Mutants of a minibinder against the nucleoside-triphosphatase ENT71_00760

The binder covers a loop-rich surface of the nucleoside-triphosphatase ENT71_00760 from a Nitrososphaeria archaeon. At one end, a methionine and a proline form a nonpolar patch beside a helix carrying a glutamine and an arginine. The middle offers a histidine and exposed loop backbone, and at the other end two strands present an arginine and a tyrosine.

The target sequence is: MKPTIYVFTGPPGCGKTTAVRIIAERLKANGIPVGGMITNEVRSGGSRTGFELRDISTGETALLAHVGEGAPRVGKYVVFVSNLERLGVSAIIRAVEKGSLVIIDEVGPMELFSQEFINSVEMTLKRSIAAIITVHFKSMHPLAQKVRREATRLIELRRGLPRHEFEGITTEVSEEIASRFGQNVAGE

The starting design, a helical minibinder of 65 residues, is: MTFDELTAGLTPEQRKRFEKSPAFLNWLWKQEDALIAAEDSGEYSEEKAEALRAEFKSLVEYAKR

A model of the two together, with the target as the first chain:
Amino acid sequence: MKPTIYVFTGPPGCGKTTAVRIIAERLKANGIPVGGMITNEVRSGGSRTGFELRDISTGETALLAHVGEGAPRVGKYVVFVSNLERLGVSAIIRAVEKGSLVIIDEVGPMELFSQEFINSVEMTLKRSIAAIITVHFKSMHPLAQKVRREATRLIELRRGLPRHEFEGITTEVSEEIASRFGQNVAGE
Amino acid sequence: MTFDELTAGLTPEQRKRFEKSPAFLNWLWKQEDALIAAEDSGEYSEEKAEALRAEFKSLVEYAKR
Repeated sequence: MKPTIYVFTGPPGCGKTTAVRIIAERLKANGIPVGGMITNEVRSGGSRTGFELRDISTGETALLAHVGEGAPRVGKYVVFVSNLERLGVSAIIRAVEKGSLVIIDEVGPMELFSQEFINSVEMTLKRSIAAIITVHFKSMHPLAQKVRREATRLIELRRGLPRHEFEGITTEVSEEIASRFGQNVAGE
Repeated sequence: MTFDELTAGLTPEQRKRFEKSPAFLNWLWKQEDALIAAEDSGEYSEEKAEALRAEFKSLVEYAKR
């Protein structure tokens, strides 16, 4: 069977990461294994100062990026590519290999400094049972474009989306993924 | 406009070469810088967006050679 790929995108503050977390929590509660990586903002005094990545299956965290001097960089942020590869890429590959739901939040400019990250996303597109991938809004990077094109369902969230519509999306995606994992188990 | 719409005039081989070209990669990082800056400020500049779009179109035209 082809991988079932859900892609979320939309402007900043539209709820991409929130949608992913709601779906992940719901599926975990139903006994579905969930792995991969999530990215969170790091803030100080109301300003975004960096990004932290988290391995979903182990809970381990590391800095992805932080304001500072150095290379590589995007915007005001220096990117810690070695942390991404050690923790984030490992989490993605492990999730694919274990047949977990694979979460990749986010295919964005910081992650795209890493060819290992690019390879892990391509592996997910080919070999996962199901995945949820968020893509940085308006990214023109070829991998981001490939992820959008190969999506089973491309979901573009918007600011001000009515709550019942947002909840409808997360419920529907959760149910479809649960059904996909039930199909795999039912073959016993 | 999407990447696919803006690059529609390229053959598949031209597109693959374009996507790996230093000129496109430099443009791409300028575009990503602008997007991240707009996220941090909450303001999107129409002038910057239009300038980046015009530059992209020029790169696509050059890629046809």

All structures here are computed, and every statement about binding comes from a prediction of the interface, with nothing measured.

In the starting model, the binder's third helix runs across the site. Its W27 and L28 lie against the target's M140, its E32 and L35 meet the target's H136, and its E39 and D40 form salt bridges with the target's R48. From the first two helices, the binder's F3, D4 and E19 reach the area around the target's P142, Q145 and R149. Each mutant is made from the current lead, initially this design, and compared with it. Replacements always refer to the binder.

F3L, in the first helix, is predicted to stabilize the complex. The phenylalanine rests against the target's M140 and Q145. Leucine keeps both contacts, adds P142 and makes a backbone hydrogen bond with Q145, which suggests that a smaller, nonplanar side chain settles more closely into this patch. Elsewhere, the binder's W29 gains a hydrogen bond to the backbone of the target's R73 and its I36 reaches the target's G75, while its F56 loses touch with M140. This mutant becomes the current lead.

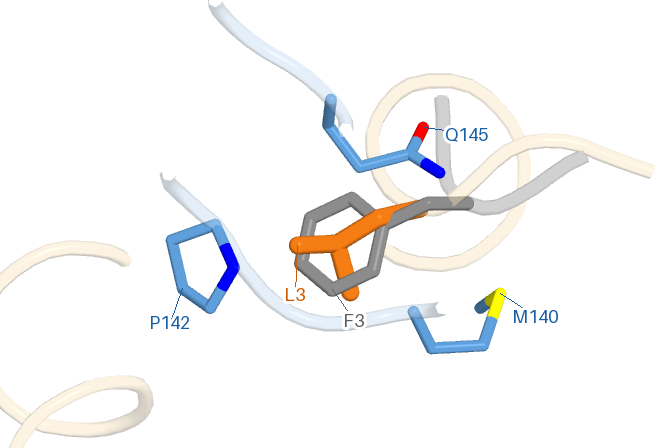
F3L beside the target's M140, P142 and Q145, with the old side chain in gray, the new one in orange and target residues in blue. Each close-up shows one of several predicted models, with close polar atoms joined by dashes; some don't hold up in repeat predictions, and the text doesn't count them.

L3Q is predicted to diminish binding sharply. The leucine's contacts with the target's M140, P142 and Q145 give way to a model in which the binder cannot be placed reliably. Glutamine is of comparable size but ends in a polar amide, which is probably costly to bury against methionine and proline. L3 stays.

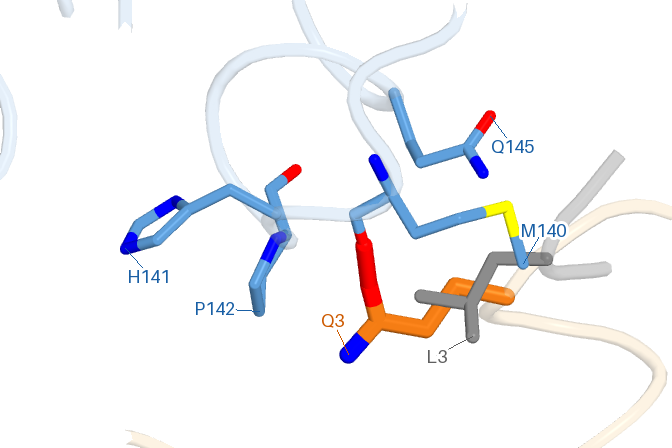
L3Q with the target's M140, H141, P142 and Q145.

E32D, midway along the third helix, is predicted to be severely damaging. The glutamate lies against the target's P109 and hydrogen bonds to S139, whereas the mutant has no dependable binding mode. Aspartate keeps the charge but is a methylene shorter, so it may fall short of a hydrogen bond that matters in this lead. The glutamate is retained.

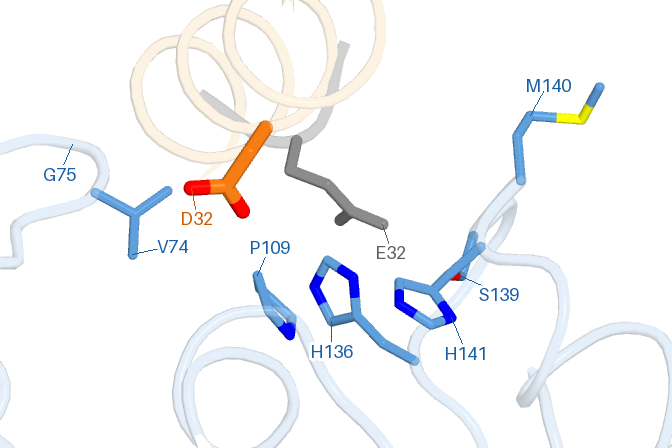
E32D laid onto the earlier design's pose, among target residues including P109, H136 and S139.

L35T gives a far poorer predicted binder. The leucine, a turn further along the same helix, covers the target's H136 and K138, and with threonine the prediction finds no convincing arrangement of the two chains. Threonine is short and branches next to the backbone, so it plausibly both fails to reach these residues and weakens the helix. It is dropped.

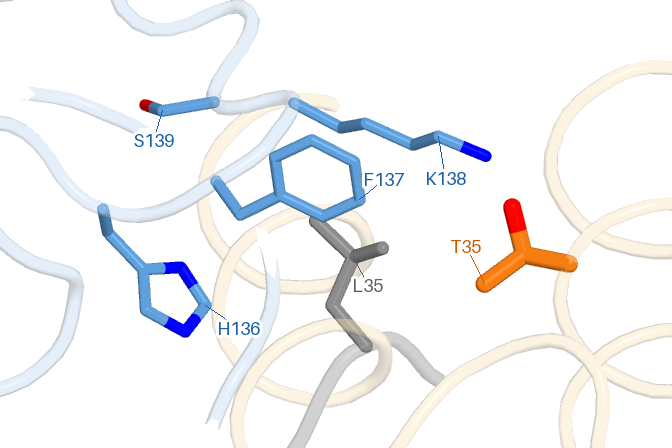
L35T laid onto the earlier design's pose, beside the target's H136, F137, K138 and S139.

Q31E is predicted to destabilize the complex substantially. The glutamine, also in the third helix, only grazes the target's K138 and M140. The glutamate finds no lasting partner, and the binder adopts a different pose. A nearby lysine might seem to invite an acid, but no salt bridge forms. A negative charge may be unwelcome beside methionine and backbone carbonyls, though such faint contacts hardly explain so large a loss. The current lead stands.

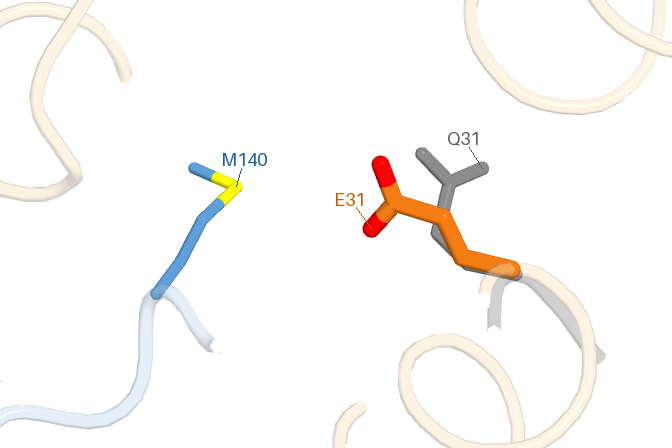
Q31E near the target's M140, with the old binder laid onto the new pose.

D33S+L35Q, both in the third helix, makes a better predicted binder. Serine preserves the aspartate's hydrogen bond to the backbone of the target's G75 while removing a charge. Glutamine trades the leucine's nonpolar contact with the target's H136 and K138 for hydrogen bonds to H136 and the backbone of F137, so it evidently has the reach for this loop. The gain comes although the binder's D4, E32 and I36 lose contacts with the target's R149, S139 and G75, respectively. Neither replacement is tested alone, so the credit belongs to the pair, and both enter the current lead.

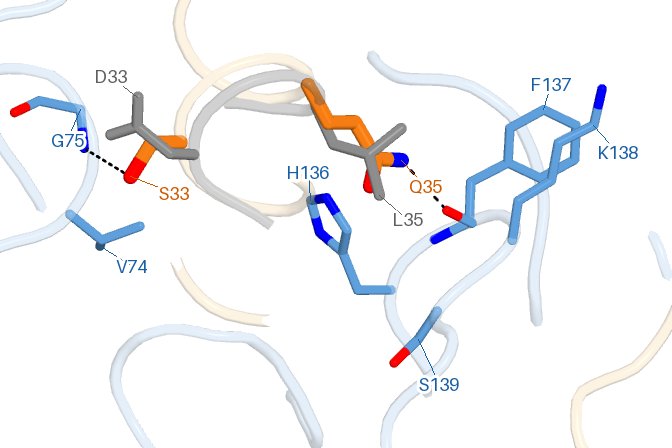
D33S+L35Q with the target's V74, G75 and the stretch from H136 to S139.

With E19T, in the second helix, binding is predicted to fall steeply. The glutamate leans on the target's P142, presumably through its methylene groups, and the threonine mutant yields no trustworthy pose. Lost reach or a less stable helix could contribute, but this modest contact does not by itself account for the size of the effect. E19 remains.

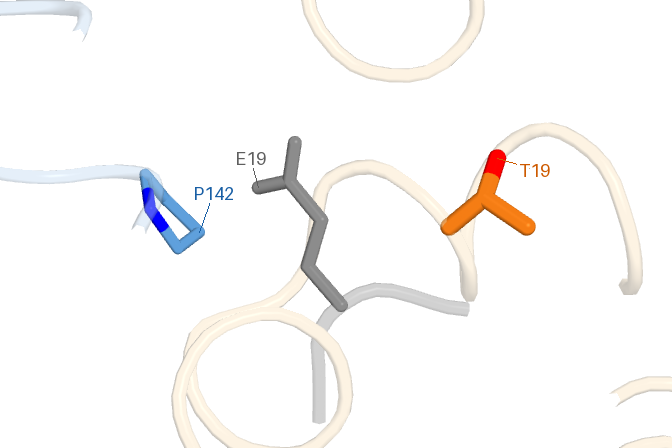
E19T laid onto the earlier design's pose, next to the target's P142.

Q31Y is predicted to boost binding. In the current lead, the glutamine has no persistent contact with the target. Tyrosine hydrogen bonds to the backbone of the target's K138 and lies against M140. An uncharged ring with a polar tip seems well matched to a spot where a nonpolar side chain adjoins exposed backbone, and it offers a broad face that glutamate lacks. Y31 is carried forward.

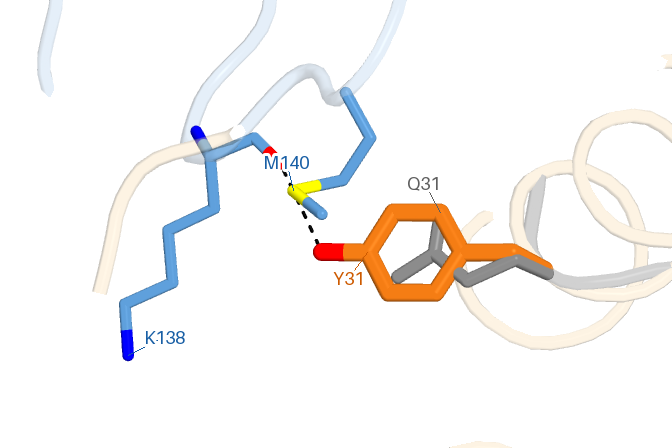
Q31Y with the target's K138 and M140.

I36D, in the third helix, is predicted to be damaging. The isoleucine sits against the target's G75 and Y77. The aspartate instead contacts P12 and hydrogen bonds to H136 as the whole binder shifts. The binder's K20, P22 and L25 pick up the target's Q115, F113 and L112, respectively, but its L3 leaves Q145, its F24 leaves P142 and its D4 loses a salt bridge with R149. The isoleucine probably helps hold the helix in register, a job that a small charged group does poorly. I36 is kept.

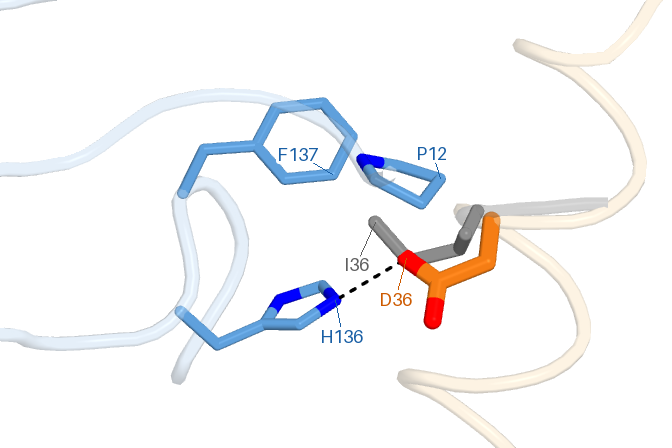
I36D with the target's P12, H136 and F137, the old binder laid onto the new pose.

L3I produces a poorer predicted binder. Isoleucine still touches the target's M140 and Q145 but misses P142, as phenylalanine does. Since leucine and isoleucine are isomers, the difference points to shape: branching further from the backbone appears to fit this patch better, and is also easier on a helix. Leucine keeps its place.

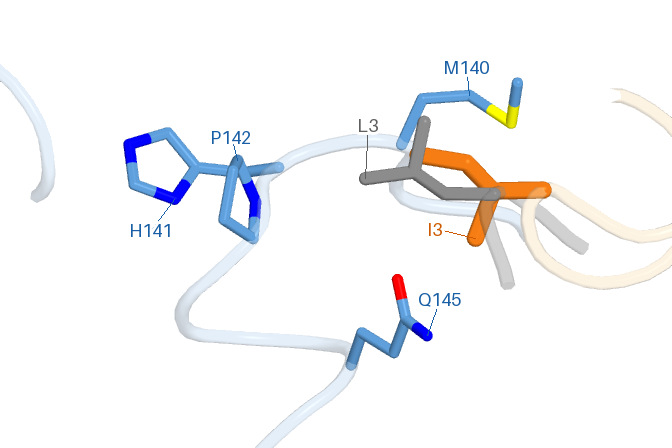
L3I with the target's M140, H141, P142 and Q145.

E32V is predicted to weaken the complex greatly. By now the glutamate's only steady contact is with the target's P109, yet valine leaves the binder without a credible placement. A nonpolar side chain might look suitable beside proline, but this one removes a carboxylate near polar loop residues and brings a branch that helices disfavor. Either could matter, and the replacement is discarded.

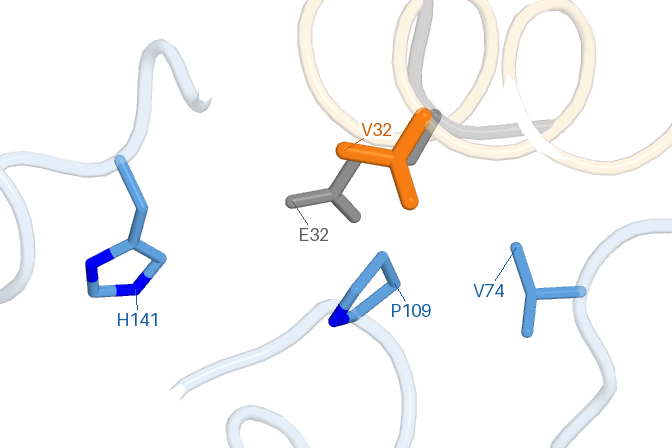
E32V laid onto the earlier design's pose, near the target's V74, P109 and H141.

E32M+E39R is a much poorer predicted binder. It replaces the glutamate beside the target's P109 and another, late in the third helix, that touches the target's P12, forms a salt bridge with R48 and hydrogen bonds to H136. No reliable complex emerges. An arginine facing R48 would turn attraction into repulsion, but the methionine may also contribute, and the two effects cannot be separated. Neither is adopted.

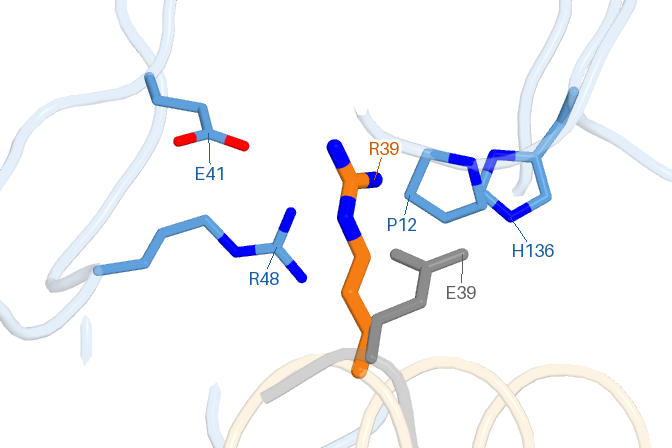
E39R from the double mutant, laid onto the earlier design's pose beside the target's P12, E41, R48 and H136.

For E19R+D40G, the prediction is a large loss of binding. Beforehand, the binder's E19 touches the target's P142, while its D40 pairs with R48, contacts K76 and Y77, and hydrogen bonds to Y77. Afterwards the binder's position is too uncertain to assign contacts. Glycine removes that side chain altogether and can loosen the helix, while arginine reverses a charge near a basic part of the target. Either or both may be responsible, and the current lead is unchanged.

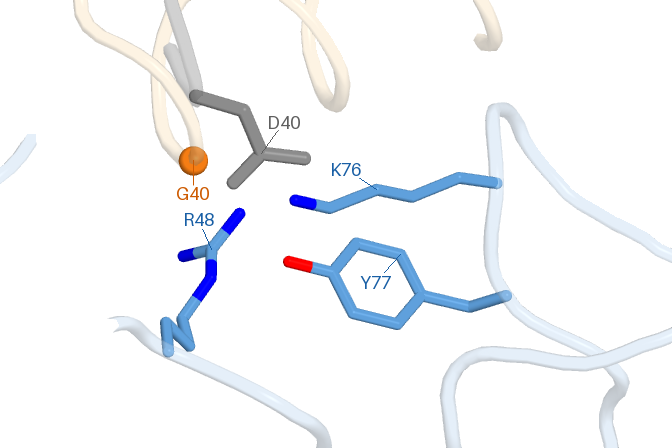
D40G from the double mutant, with the target's R48, K76 and Y77.

A49E, in the fourth helix, is predicted to be tolerated, with essentially no change in binding. Neither alanine nor glutamate engages the target, which probably explains the indifference. The binder's D40 loses its contact with the target's K76 at no evident cost. With nothing gained, A49 stays.

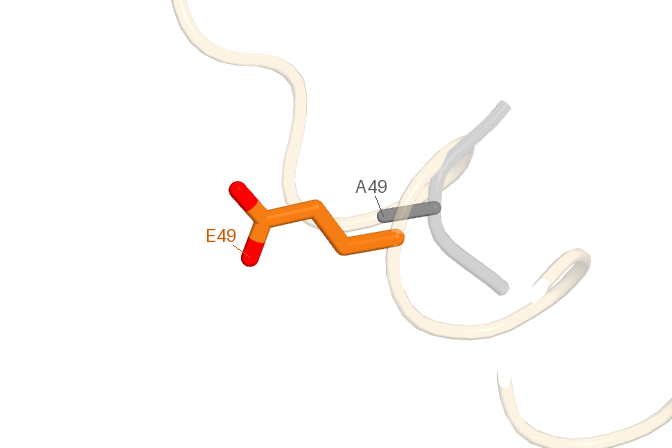
A49E, with no target residue close enough to be drawn.

E32D, now made in a lead carrying Q31Y+D33S+L35Q, leaves predicted binding about level. Aspartate maintains the glutamate's contact with the target's P109, although the binder's Q35 loses its hydrogen bond to the backbone of the target's F137 and its D40 again loses K76. The same replacement was severely damaging earlier. Perhaps length matters less now that the hydrogen bond to the target's S139 is already gone and neighboring residues supply other contacts. A verdict on one background therefore need not hold on another. The current lead keeps E32.

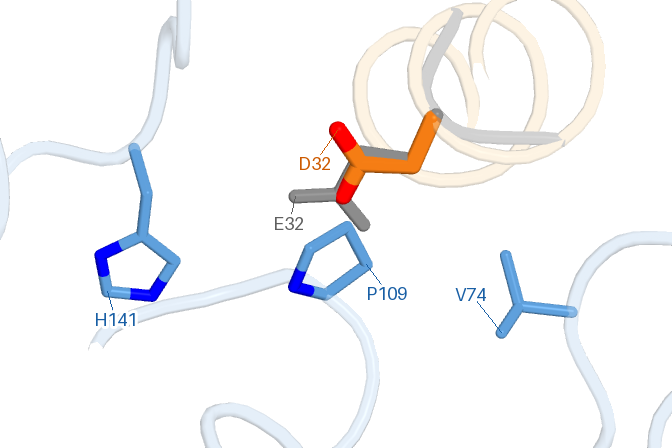
E32D with the target's V74, P109 and H141.

E39Y is predicted to destabilize the complex. Tyrosine lies against the target's P12 and R48, but it gives up the glutamate's salt bridge with R48 and hydrogen bond to H136. The binder's Q35 also loses its bond to the backbone of the target's F137. The ring's surface contact apparently cannot make up for a carboxylate between arginine and histidine, so E39 is retained.

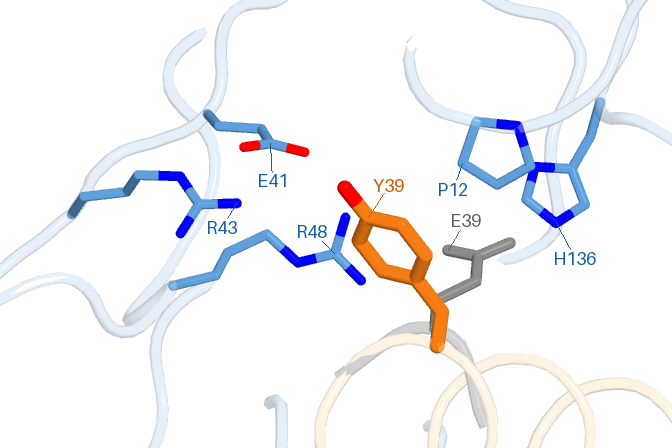
E39Y with the target's P12, E41, R43, R48 and H136.

The best design overall is F3L+Q31Y+D33S+L35Q, a far better predicted binder than the starting design, with a confidently modelled interface.

Its sequence is: MTLDELTAGLTPEQRKRFEKSPAFLNWLWKYESAQIAAEDSGEYSEEKAEALRAEFKSLVEYAKR

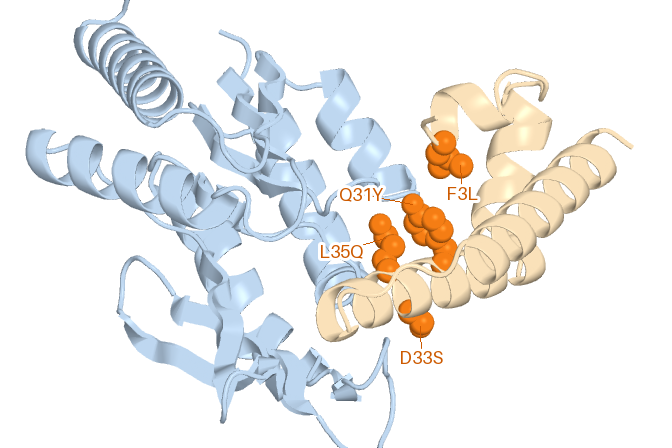
The whole final complex, with the target in pale blue, the binder in pale orange and the side chains that differ from the start as orange spheres.

The predictions favor a binder that covers the target's M140 and P142 with well-fitted nonpolar groups. Leucine at binder position 3 does better than phenylalanine or isoleucine, and far better than glutamine. Tyrosine at 31 serves both M140 and the backbone of the target's K138, whereas glutamate there is strongly disfavored. The binder's F24, W27, L28 and F56 complete this cover in the model but are untested, and its E19 is best left in place.

In the middle of the site, the predictions favor glutamine at binder position 35, reaching the backbone of the target's F137, together with serine at 33. They also favor isoleucine over aspartate at 36, against the target's G75 and Y77. Position 32 does best with an acid, and glutamate is the safer one because aspartate is tolerated only in the later background. At the far end, the target's R48, H136 and Y77 are best met by the binder's carboxylates at 39 and 40, although the case for 40 rests on its contacts and a double mutant. The changes to avoid are those that remove these acids, put charge at 31 or 36, or place short side chains branched next to the backbone at 19, 32 or 35.